Side-chain edits in a minibinder against toxin HicA

Target, toxin HicA: MNQYIKLINKAKQNPKGLSFSEFHTLMTKCGWVKDRQKGSHQIWYSPKGDRLSIQTFGNMAKEYQARQFLNFEKGNEDENK

Starting binder: SIREIIRRITKKINRIRRNISATNESMADLREDGEEGSAAYKGEREYSRRLRAQLRVNQRLLRRAKAAL

This is the structural model for those sequences.
Amino acid sequence: MNQYIKLINKAKQNPKGLSFSEFHTLMTKCGWVKDRQKGSHQIWYSPKGDRLSIQTFGNMAKEYQARQFLNFEKGNEDENK
Amino acid sequence: SIREIIRRITKKINRIRRNISATNESMADLREDGEEGSAAYKGEREYSRRLRAQLRVNQRLLRRAKAAL
């Protein structure tokens, strides 16, 4: 209840304040799986086959990458209607 | 039915377009960070090529399905 709800709301309302660890946890809770490391980036896939390339530089998630994640989750939600 | 096939292909095209958009954004970010020659950038470029090929195939399939309607 609980951690997922807090993280998804934080990503939506304050993406600049989202740590990389929080972003990692959120992606995992949404069923995304880390596939491999490619240089400075980790490659992740959603259950539907969407792909994210996320940077592991610094302690914070990059805002645009959090937005990409939310956009994929929204698109998946829309496809289920 | 043909209408369901059209719906399925349209959803796939929409998903491919979202992935292309995200990949383009990642490449732009990598260029800004000076990583245009990096393994990360080259990986994104290769994936973008594959996505665009998939898009062309699915757009052709969509046209065929609509013509059969």

Every structure and binding effect described here was computed, and none was measured.

1. With asparagine in place of Lys11, on the binder's first helix, the predicted complex was about as tight as with the starting design, which remained the reference. The lysine had hydrogen-bonded to the backbone of target Glu79. Asparagine simply rested against that residue, while binder Arg7 picked up a hydrogen bond to its backbone, perhaps making up for the loss.

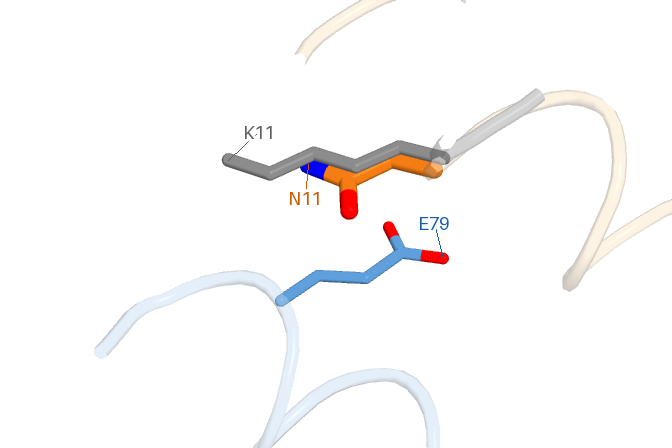
Asparagine (orange) in place of Lys11 (gray), with target Glu79 (blue). The close-ups each come from a single predicted structure, whose polar contacts are dashed; the text follows the consensus of the predictions, so the two can differ.

2. Glutamate in place of Arg15, a turn further along the helix, sent predicted binding sharply downward. The arginine had lain against target Asp50 and formed a salt bridge with target Glu79. The variant could not be placed reliably on HicA, so its contacts are unknown, but a carboxylate between two acidic residues would probably be repelled.

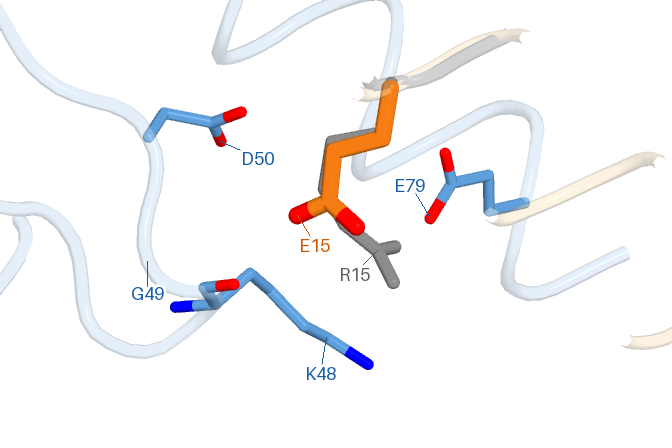
Glutamate in place of Arg15, laid onto the earlier design's pose, with target Lys48, Gly49, Asp50 and Glu79.

3. Tyrosine in place of Arg18, also on the first helix, greatly reduced predicted affinity. Arginine had stretched across target Phe72 and Gly75 and paired with Glu79. Tyrosine kept the Phe72 contact and hydrogen-bonded to target Asn71, but had no charge for the salt bridge. Binder Lys11 and Arg15 also lost their bonds to Glu79, with Arg15 pairing instead with target Asp50, which suggested that these interactions depended on one another.

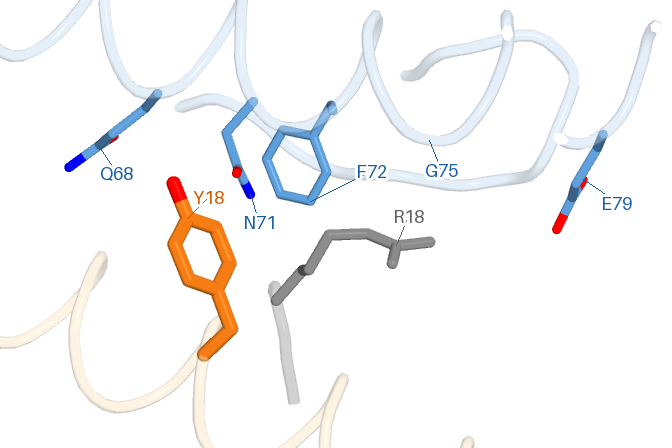
Tyrosine in place of Arg18, with target Asn71, Phe72, Gly75 and Glu79.

4. Asparagine in place of Arg18 hurt predicted binding badly. The short, neutral amide only grazed target Phe72, giving up the Gly75 contact and the Glu79 salt bridge, and binder Lys11 again lost its hydrogen bond. It apparently supplied neither the packing surface nor the charge of arginine.

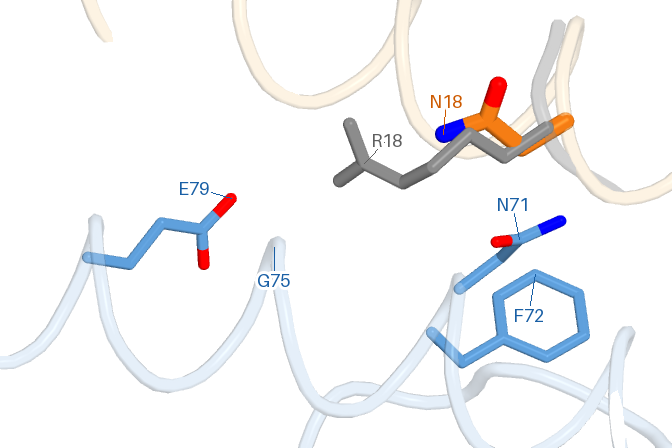
Asparagine in place of Arg18, with target Asn71, Phe72, Gly75 and Glu79.

5. With glutamate in place of Arg8, early in the first helix, the modelled complex was tighter, and this design became the reference. Neither side chain made a lasting contact with HicA. The only new feature was binder Arg15 lying near the similarly charged target Lys48, so the contacts did not explain the gain. One possibility is that an acid eased repulsion along a helix crowded with arginines and lysines.

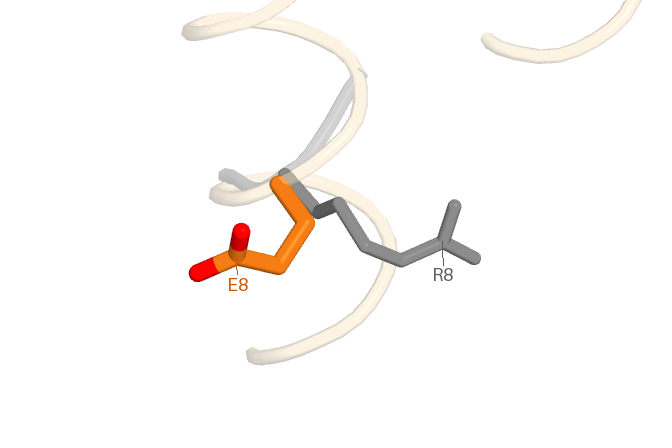
Glutamate in place of Arg8, with no target residue near enough to draw.

6. For glutamate in place of Arg18, predicted binding fell far below the new reference. The side chain hardly reached target Phe72, and it put a negative charge where arginine had paired with target Glu79. Binder Lys11 and Arg15 both let go of Glu79 too, as though reversing one charge had undone the whole cluster.

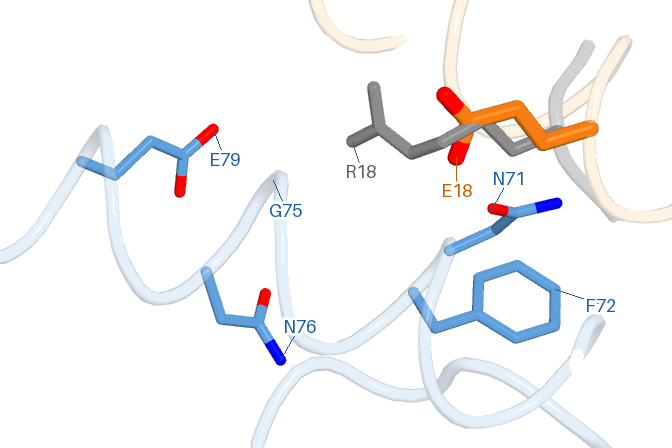
Glutamate in place of Arg18, with target Phe72, Gly75, Asn76 and Glu79.

7. Tyrosine in place of Ala22, on the first helix, reduced computed affinity. Alanine had sat against target Gln68 and Phe72, with its backbone hydrogen-bonded to Gln68. Tyrosine preserved all this and added a hydrogen bond to target Asn71, but binder Lys11 came away from target Glu79. Accommodating the ring may have shifted the helix at a cost that the new bond could not repay.

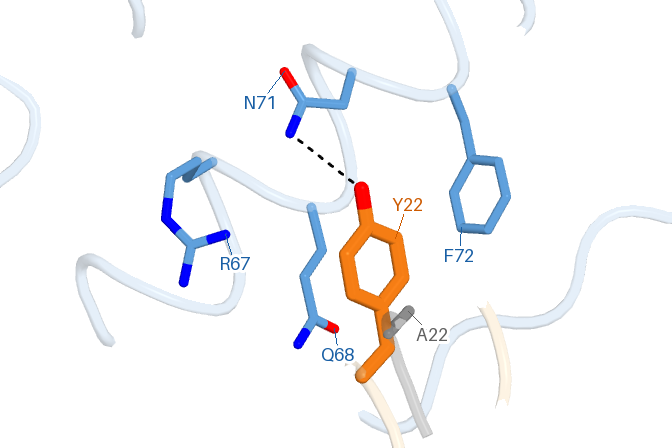
Tyrosine in place of Ala22, with target Arg67, Gln68, Asn71 and Phe72.

8. Glutamate in place of Lys11 did great harm to predicted binding. Lysine had held target Glu79, whereas glutamate found no steady partner. Binder Arg18 also lost its salt bridge, and binder Asn19 its hydrogen bonds to target Asp50 and Arg51. Since neutral asparagine had been tolerated here, repulsion from Glu79 seemed a likelier cause than the missing lysine itself.

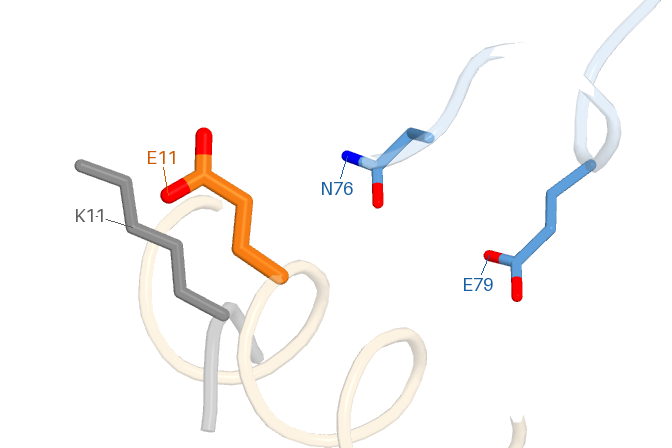
Glutamate in place of Lys11, with target Asn76 and Glu79.

9. When tryptophan was introduced in place of Tyr47, on the second helix, the predicted complex was tighter. This became the reference, carrying both Glu8 and Trp47. Either ring lay against target Arg51, and no contacts changed elsewhere. The broader, electron-rich indole plausibly gave the arginine a better surface for packing and cation–π interaction.

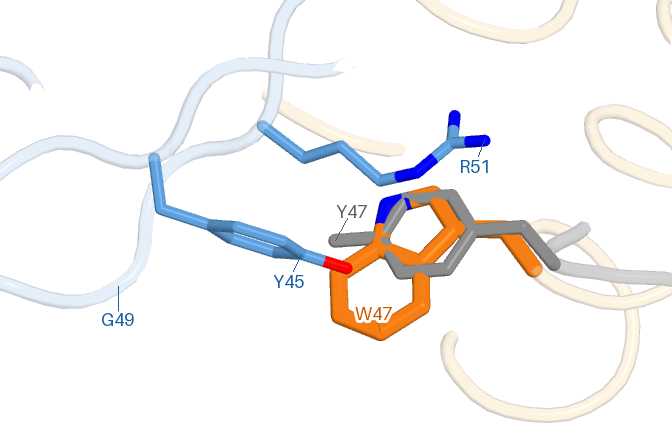
Tryptophan in place of Tyr47, with target Tyr45, Gly49 and Arg51.

10. Lysine in place of Arg18 moved computed binding steeply downward. Although still positive, it only brushed target Asn71, Phe72 and Gly75 and made no salt bridge with Glu79, from which binder Lys11 and Arg15 also parted. Charge alone was evidently insufficient. Arginine's longer reach and flat guanidinium group probably let it pack and pair at once.

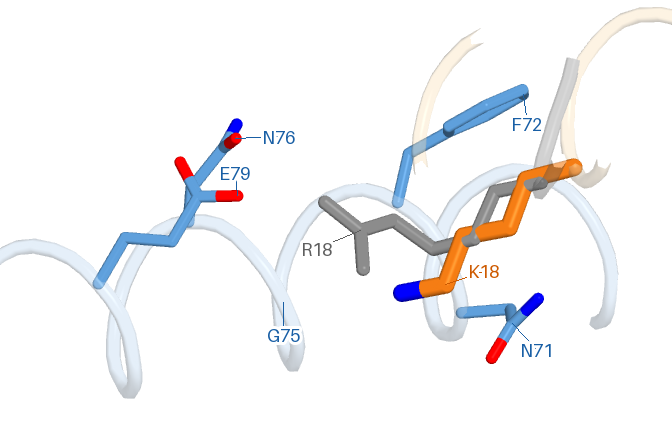
Lysine in place of Arg18, with target Asn71, Phe72, Gly75 and Glu79.

11. Serine in place of Asn19, on the first helix, lowered predicted affinity. Asparagine had hydrogen-bonded to target Asp50 and the backbone of Arg51 while touching Phe72. Serine retained only the Phe72 contact, presumably because its hydroxyl was too short to reach the amide's partners.

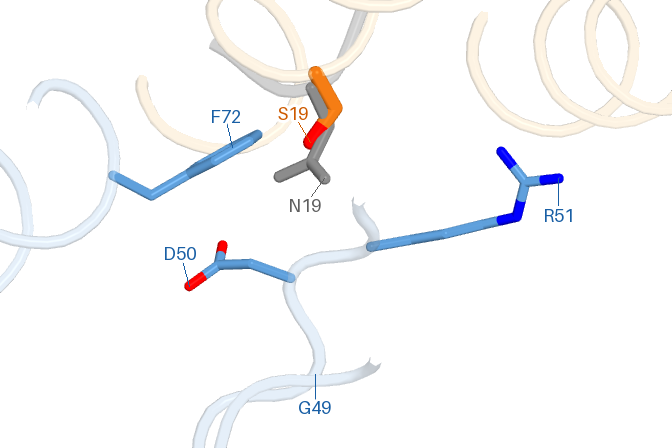
Serine in place of Asn19, with target Gly49, Asp50, Arg51 and Phe72.

12. Arginine in place of Lys12, on the first helix, was essentially neutral for predicted binding, and the reference stood. Neither residue engaged HicA consistently, and the edit preserved the charge, so there was little reason to expect a difference.

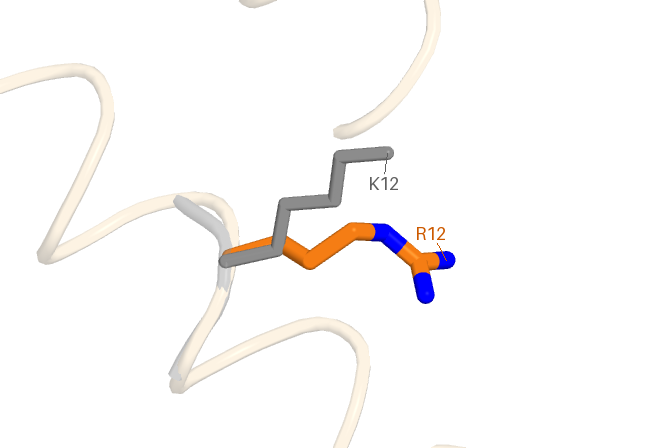
Arginine in place of Lys12, with no target residue near enough to draw.

13. With tyrosine in place of Arg18, this time alongside Glu8 and Trp47, the modelled complex was much weaker. The ring met target Phe72 but replaced neither the Gly75 contact nor the Glu79 salt bridge. Binder Lys11 lost its hydrogen bond, and binder Arg15 its packing against target Asp50. The two retained edits had not made the arginine dispensable.

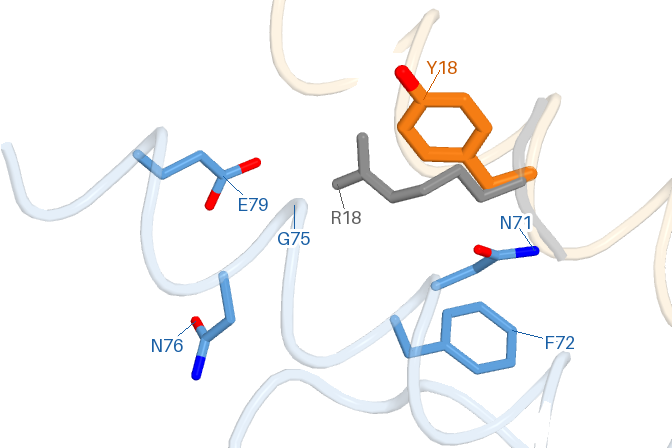
Tyrosine in place of Arg18, with target Phe72, Gly75, Asn76 and Glu79.

14. Glutamine in place of Ala40, on the second helix, moved predicted binding in no clear direction and was not kept. Like alanine, it rested against target His41, but binder Leu30 lost its own contact with that histidine. The longer side chain may just have traded one patch of packing for another.

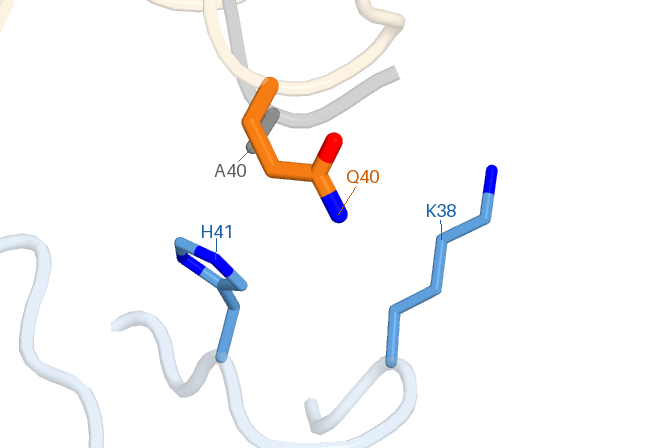
Glutamine in place of Ala40, with target Lys38 and His41.

15. Phenylalanine in place of Asn19 cut predicted affinity severely, and no trustworthy binding arrangement emerged. A phenyl ring cannot make the amide's hydrogen bonds to target Asp50 and Arg51. Serine had lost those at a smaller cost, so the ring's bulk may have been a further problem.

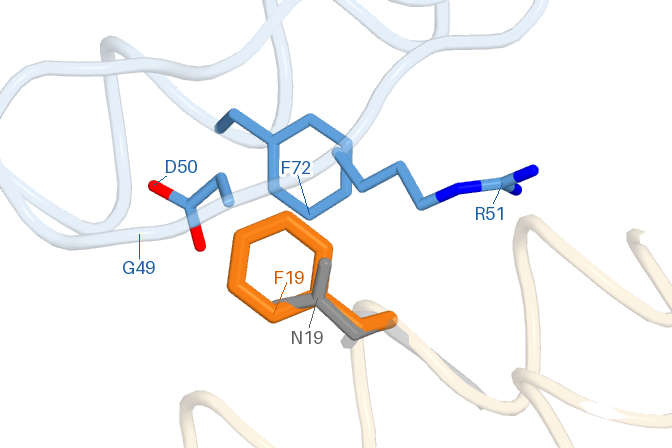
Phenylalanine in place of Asn19, laid onto the earlier design's pose, with target Gly49, Asp50, Arg51 and Phe72.

16. Asparagine in place of Ala22 was very damaging to computed binding. The backbone hydrogen bond to target Gln68 and the packing against Gln68 and Phe72 all survived, so the contacts offered no explanation. Nor did size alone, since tyrosine had cost less. Asparagine's poor helix propensity, or the price of partly burying an amide, might have been responsible.

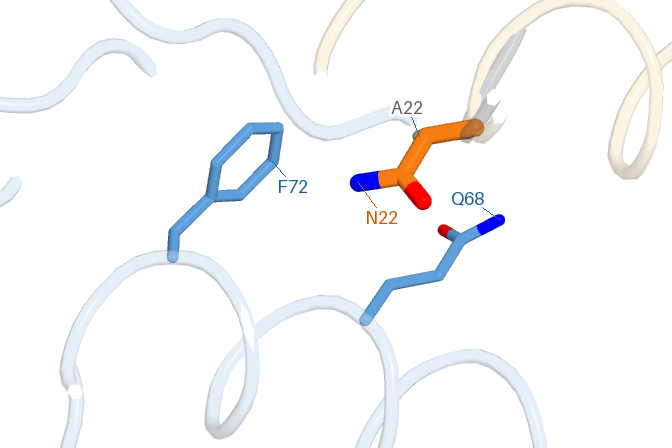
Asparagine in place of Ala22, with target Gln68 and Phe72.

17. When phenylalanine stood in place of Arg18, the predicted complex was far weaker. It leaned on target Phe72 but lacked the Gly75 contact and the Glu79 salt bridge. The rest of the interface held this time, which suggested that the arginine's own interactions mattered greatly, apart from any support it gave its neighbours.

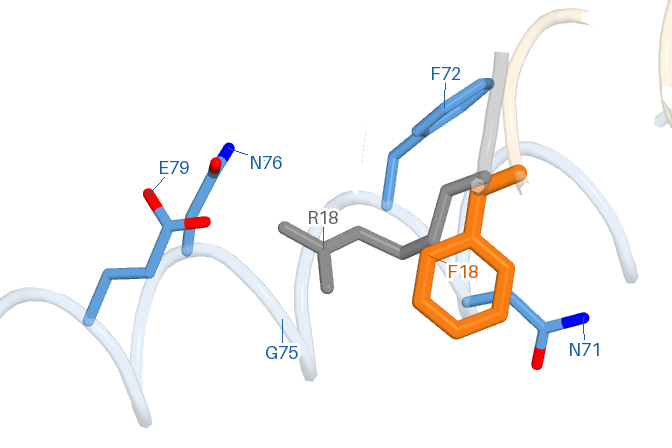
Phenylalanine in place of Arg18, with target Phe72, Gly75, Asn76 and Glu79.

18. Asparagine in place of Lys11, now in the reference carrying Glu8 and Trp47, left predicted binding roughly level and was not kept. It stayed against target Glu79 without lysine's hydrogen bond to the backbone. No replacement bond appeared, so that hydrogen bond probably contributed little by itself.

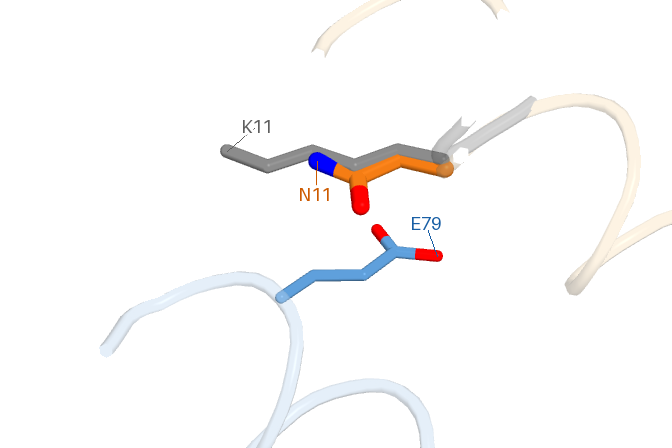
Asparagine in place of Lys11, with target Glu79.

The best design overall came from trial 9, with glutamate in place of Arg8 and tryptophan in place of Tyr47, and it was predicted to bind better than the starting design.

Final binder: SIREIIREITKKINRIRRNISATNESMADLREDGEEGSAAYKGEREWSRRLRAQLRVNQRLLRRAKAAL

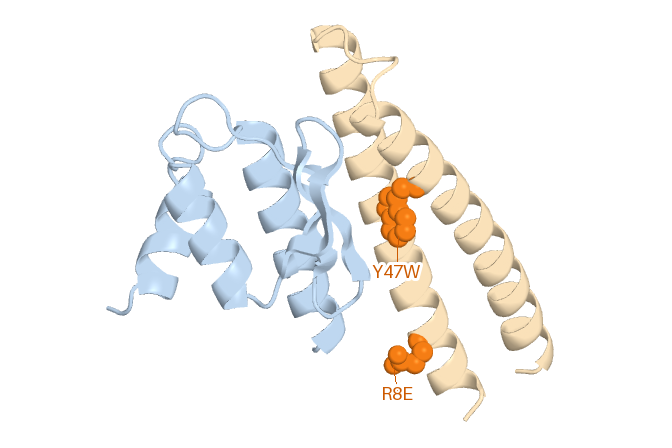
The whole final complex, with HicA in pale blue, the binder in pale orange and its edited side chains, Glu8 and Trp47, as orange spheres.

The predictions favored a first helix that met target Asp50 and Glu79 with positive charge, from binder Arg15 and Arg18. Arg18 combined its salt bridge with packing across target Phe72 and Gly75, and every replacement tried, even lysine, fared far worse. Binder position 11 accepted lysine or asparagine. Position 19 did best with asparagine, whose compact amide reached target Asp50 and the Arg51 backbone, and position 22 with a small, helix-forming alanine against target Gln68 and Phe72.

On the second helix, the models preferred the broad ring of tryptophan at position 47 against target Arg51, and allowed alanine or glutamine at position 40. The final interface also paired binder Glu25 with target Arg67, binder Asp29 and Asp33 with target Lys62, and binder Glu44 with target Arg51, though no trial tested those salt bridges.

The predictions argued against acids at binder positions 11, 15 and 18, aromatic rings at 18, 19 and 22, serine at 19 and asparagine at 22. Added negative charge helped predicted binding only at position 8, which made no steady contact with HicA.